# An antibody Fv against a Corynebacterium YbjN domain-containing protein

An arginine projects from a surface loop of the target, a YbjN domain-containing protein from Corynebacterium, and supplies the one full positive charge in a largely acidic site. Nearby lie a glycine and a hydrophobic patch formed by isoleucine, leucine and phenylalanine side chains.

Target sequence: MTSNTPTPYEPQRAVAILDENGIRSELRGDNLLVGFTDLVVQFTVASDQLTATGVWRGTLPISASAQLLSACTTFNETQVFPTMSFERQGDTLSVFLRRGTDVTYGLSYNQLGAWLISTLEQCGNAAHWLAQIFPDSVDWDDEPAS

Starting Fv: VH: EVQLVESGGGLIQPGGSLRLSCVVSGFVFSLVDLSWIRQAPGKGLEWVSVIDTADKAYYADSVKGRFTISRDSSQNTLYLQMNSLRAEDTAVYYCARLGHPTGAWGQGTLVTVSS VL: DIQMTQSPSPLSASVGDRVTITCQASQDISNYLNWYQQKPGKAPKLLIHDATKLQAGVPSRFSGSGSGTDFTFTISSLQPEDIATYYCQQDYTYRRTFGGGTKVEIK

All structures here are modeled, and every effect on binding is a prediction rather than a measurement. Numbering is sequential along each chain and follows no antibody scheme. Binder residues are labeled heavy or light, and each candidate is compared with its parent, the best design so far.

At the start, light D50 and D91 form salt bridges with the arginine, target R24. Heavy V28 and L31 cover the hydrophobic patch, CDR-H2 meets target F36, T37 and D38, and CDR-H3 lies against target D19 and G22.

## CDR-L3 and the surroundings of the hydrophobic patch

Light R96N, in CDR-L3, comes out far behind in the prediction. The arginine has no consistent target contact in the parent, yet the asparagine variant cannot be placed reliably on the target. Direct contacts do not explain the loss, and the arginine is retained.

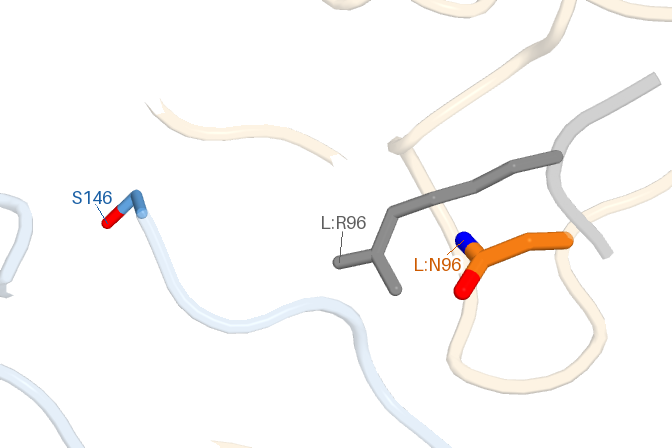
Light R96N near target S146, with the old side chain in gray, the new one in orange and the target in blue. Each close-up shows one of several predicted models, with close polar atoms joined by dashes; only those that persist from model to model count as bonds in the text.

With heavy A54H, in CDR-H2, predicted binding is much weaker. Alanine rests against target T37 and D38, whereas histidine leaves the complex without a well-defined arrangement. The imidazole ring may need more room than this loop offers.

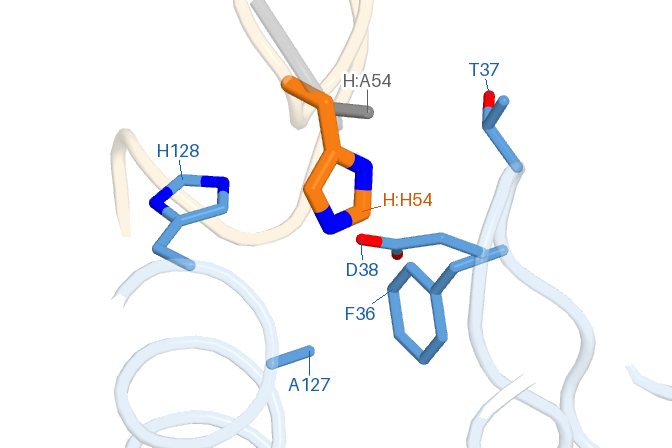
Heavy A54H with target F36, T37, D38, A127 and H128.

Heavy V32F, in CDR-H1, sharply lowers predicted affinity. Valine sits on target G22, and the phenylalanine variant gives no dependable bound structure. Glycine lets a partner approach the backbone closely, so an aromatic ring here could force the surfaces apart.

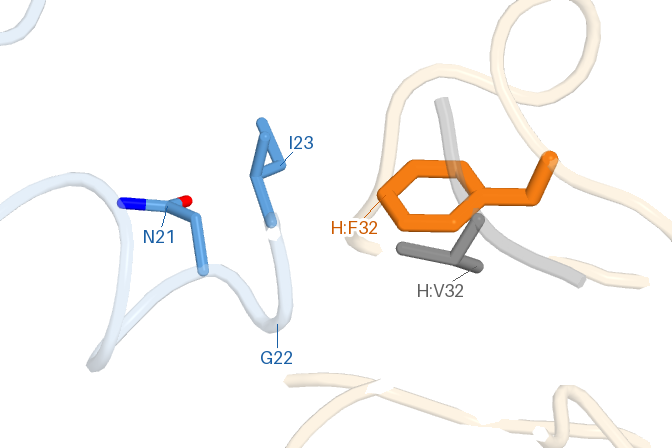
Heavy V32F beside target N21, G22 and I23.

Predicted binding is greatly reduced by heavy F27N, also in CDR-H1. Phenylalanine only grazes target N21, but with asparagine the placement of the Fv becomes uncertain. So faint a contact hardly accounts for the result; the ring may instead support the shape of its own loop.

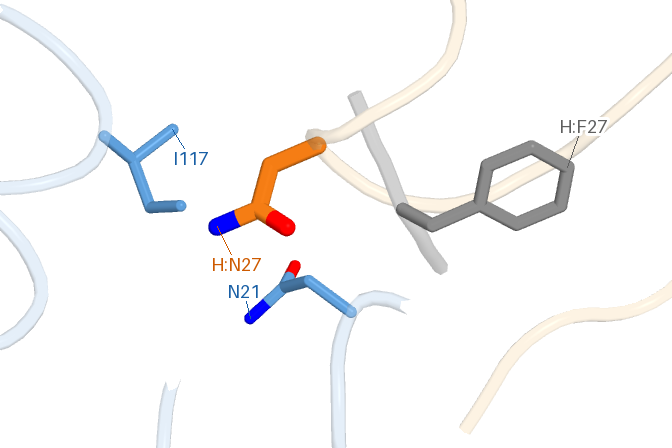
Heavy F27N, superposed on the parent's pose, with target N21 and I117.

Heavy L31I falls far behind the parent in the prediction. This CDR-H1 leucine nestles among target I23, F36, L120 and E121, and no trustworthy binding mode emerges with isoleucine. The two are equal in size and similarly hydrophobic, which suggests that branching next to the backbone spoils the fit. The starting design remains the parent.

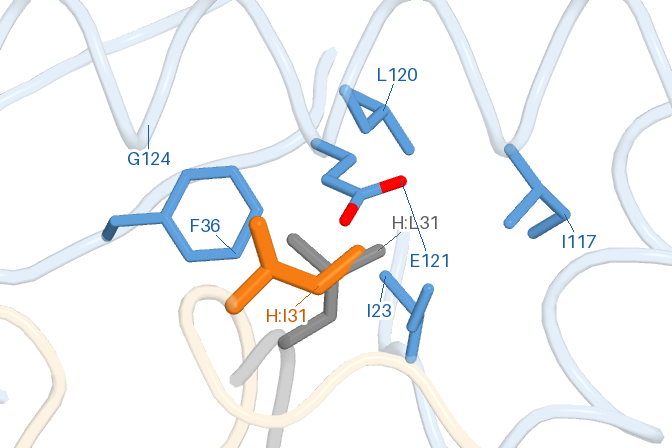
Heavy L31I among target I23, F36, I117, L120, E121 and G124.

## The CDR-H2 edge and the arginine loop

Heavy K56Y, in CDR-H2, comes out ahead in the prediction and is carried forward. Lysine merely brushes target W140, while tyrosine lies against both W140 and T37. A broad ring plausibly suits these uncharged neighbors better than a flexible, charged chain. Elsewhere, heavy F27 settles onto target N21 and G22, and heavy V28 reaches target N21. Heavy A54 loses contact with target T37, as does heavy R97 with target G22.

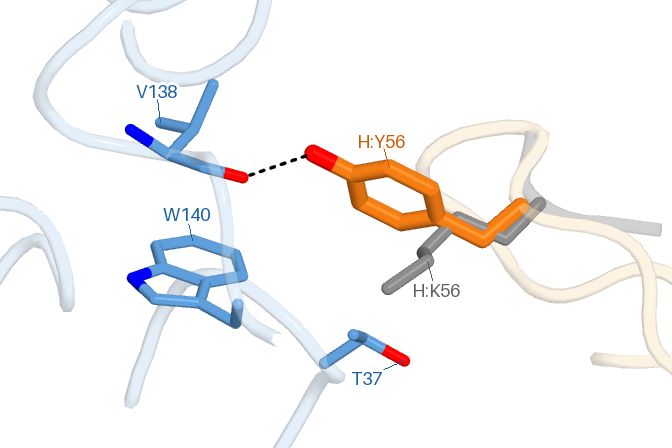
Heavy K56Y with target T37, V138 and W140.

Predicted affinity is lower for heavy H100Y, in CDR-H3. The histidine's backbone hydrogen-bonds to target R24; tyrosine instead leans on that arginine and hydrogen-bonds to target D19. Light D50 gains a salt bridge to target R24 relative to this parent, but light Y94 loses its contacts with target E143 and P144. The local gains may be outweighed by that separation, and histidine stays.

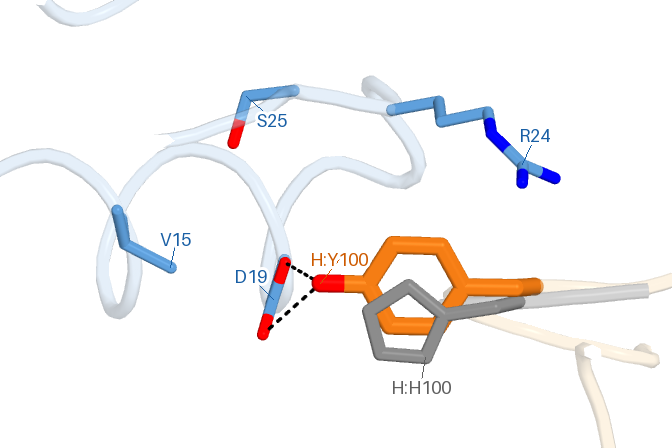
Heavy H100Y with target V15, D19, R24 and S25.

Heavy V32W makes predicted binding much weaker. The valine's contact with target G22 gives way to a complex that cannot be modeled with confidence. Together with the phenylalanine result, this suggests that the space between CDR-H1 and the target loop is too shallow for an aromatic side chain.

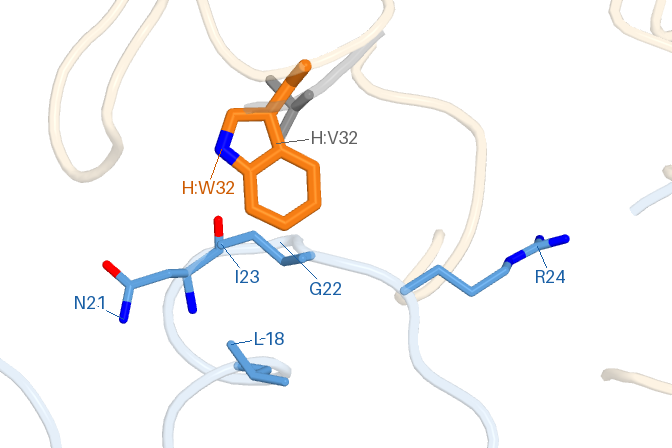
Heavy V32W, superposed on the parent's pose, with target L18, N21, G22, I23 and R24.

With heavy Y58R, in CDR-H2, predicted binding is stronger, and the candidate becomes the parent. Tyrosine rests against target E143, whereas arginine forms a salt bridge with target D142. A positive charge probably complements this acidic stretch better. Heavy L31 also reaches target I117, the backbone of heavy T53 hydrogen-bonds to target H128, and heavy H100 lies against target R24. The recently acquired contacts of heavy F27 and V28 disappear.

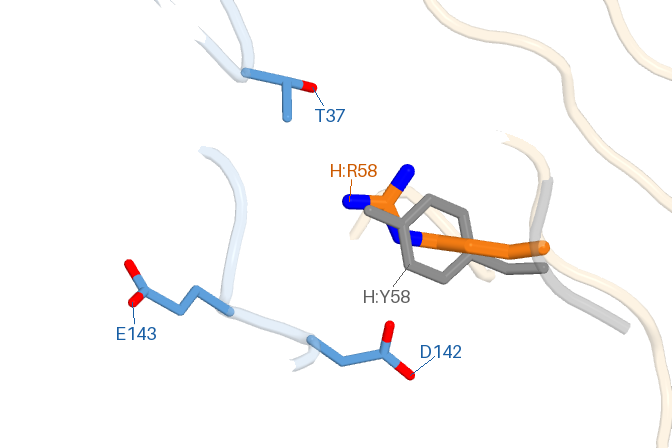
Heavy Y58R with target T37, D142 and E143.

Heavy H100D greatly reduces predicted binding. Histidine's contact with target R24 is replaced by only a glancing approach to target G22. Heavy Y56 also leaves target T37 and W140, and heavy T102 loses its hydrogen bond to the backbone of target D19. Aspartate might be expected to pair with the target arginine, but no such bridge forms, and repulsion from target D19 may dominate.

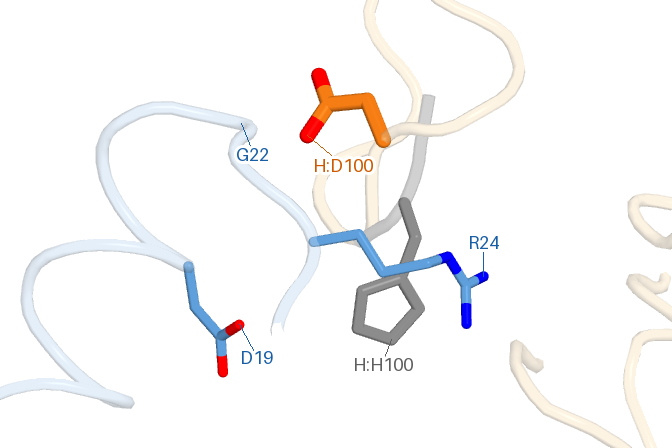
Heavy H100D with target D19, G22 and R24.

## The acidic rim and adjoining contacts

The candidate carrying heavy V28D/R58Q/T102N, spread over the three heavy CDRs, has far lower predicted affinity. In the parent, heavy V28 touches target I117 and E121, heavy R58 pairs with target D142, and heavy T102 hydrogen-bonds to the backbone of target D19. The variant has no reliable bound arrangement. Placing a carboxylate near target E121 and removing the salt bridge are both plausible costs, but no substitution can be blamed alone.

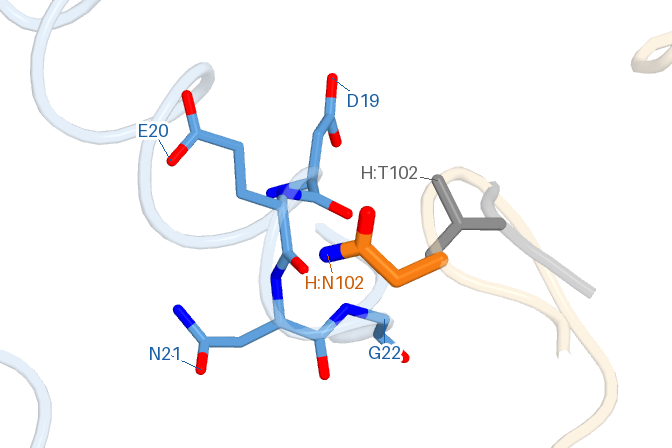
Heavy T102N, with the variant superposed on the parent's pose, beside target D19, E20, N21 and G22.

Heavy V32I/T102K together with light D91E improves predicted binding, and all three substitutions are kept. In CDR-H3, heavy K102 lies along target E20 and hydrogen-bonds to its backbone, replacing threonine's bond to the backbone of target D19. Lysine may suit this acidic surface even without a salt bridge. Heavy I32 skims target N21 and G22 much as valine does, though it misses target I23. In CDR-L3, light E91 preserves the salt bridge to target R24.

Elsewhere, heavy F27 and V28 regain target G22 and N21, respectively, and heavy R97 hydrogen-bonds to the backbone of target G22. Heavy Y56 loses target T37, and heavy H100 loses target R24. The improvement belongs to the combination, since no substitution is tested separately.

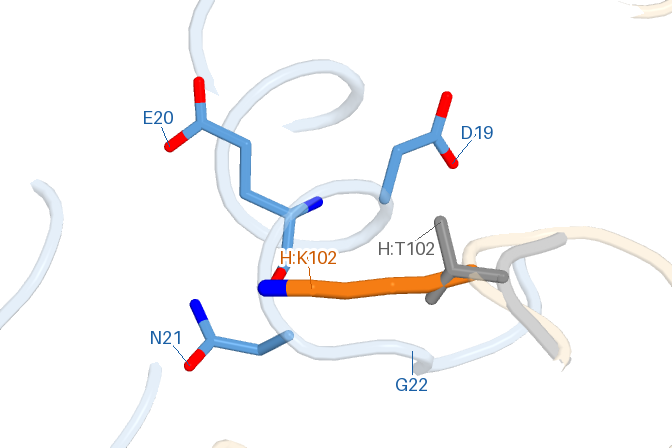
Heavy T102K beside target D19, E20, N21 and G22.

Heavy A54V comes out behind in the prediction. Both side chains touch target D38, and heavy R58 even gains a hydrogen bond to the backbone of target W140, so the contacts do not explain the decline. Crowding would fit both this result and the larger loss with histidine. Alanine is retained.

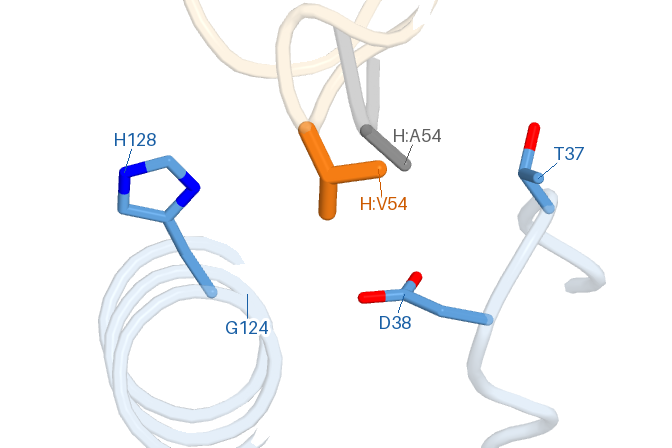
Heavy A54V with target T37, D38, G124 and H128.

For heavy K102P, predicted binding is far weaker. Lysine's hold on target E20 gives way to marginal contacts with target D19, E20 and G22. Heavy P101 lifts off target D19 and G22 as heavy H100 engages them, and heavy F27 replaces heavy V28 at target N21. Proline cannot donate a hydrogen bond, and a second consecutive proline probably reshapes CDR-H3.

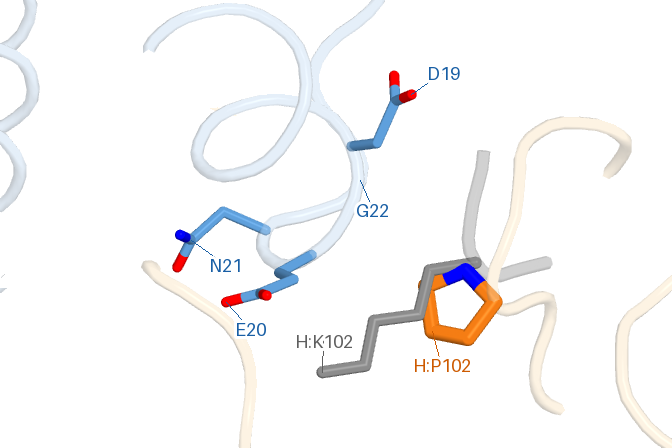
Heavy K102P beside target D19, E20, N21 and G22.

## The assembled interface

The best design carries heavy V32I/K56Y/Y58R/T102K and light D91E. Its predicted binding is far stronger than that of the starting Fv, and its interface is modeled with confidence.

Final Fv: VH: EVQLVESGGGLIQPGGSLRLSCVVSGFVFSLIDLSWIRQAPGKGLEWVSVIDTADYARYADSVKGRFTISRDSSQNTLYLQMNSLRAEDTAVYYCARLGHPKGAWGQGTLVTVSS VL: DIQMTQSPSPLSASVGDRVTITCQASQDISNYLNWYQQKPGKAPKLLIHDATKLQAGVPSRFSGSGSGTDFTFTISSLQPEDIATYYCQQEYTYRRTFGGGTKVEIK

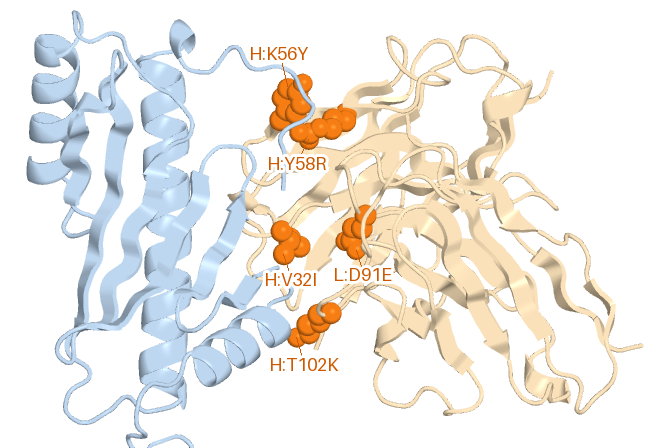
The whole final complex, with the target in pale blue, the binder in pale orange and side chains that differ from the start as orange spheres.

The predictions favor a closely fitted hydrophobic center bordered by complementary charges. Leucine at heavy 31 covers target I23, F36 and L120, supported by heavy V28 on target I117 and heavy T53 on target F36. Carboxylates at heavy 33 and light 91 pair with target R24, while heavy S30 and D52 hydrogen-bond to target E121 and T37, respectively.

Along the acidic edges, the predictions favor arginine at heavy 58, which in the final model hydrogen-bonds to the backbone of target D142. Lysine at heavy 102 is supported only as part of a combination. Tyrosine is preferred to lysine at heavy 56, although its contacts do not persist in every model. Heavy F27 and light R96 appear worth preserving despite little favorable contact with the target.

The predictions argue against aromatic rings at heavy 32, isoleucine at heavy 31, tyrosine or aspartate in place of heavy H100, and proline at heavy 102. Where the binder approaches the target's loops, they favor compact aliphatic side chains: valine or isoleucine at heavy 32, and alanine at heavy 54.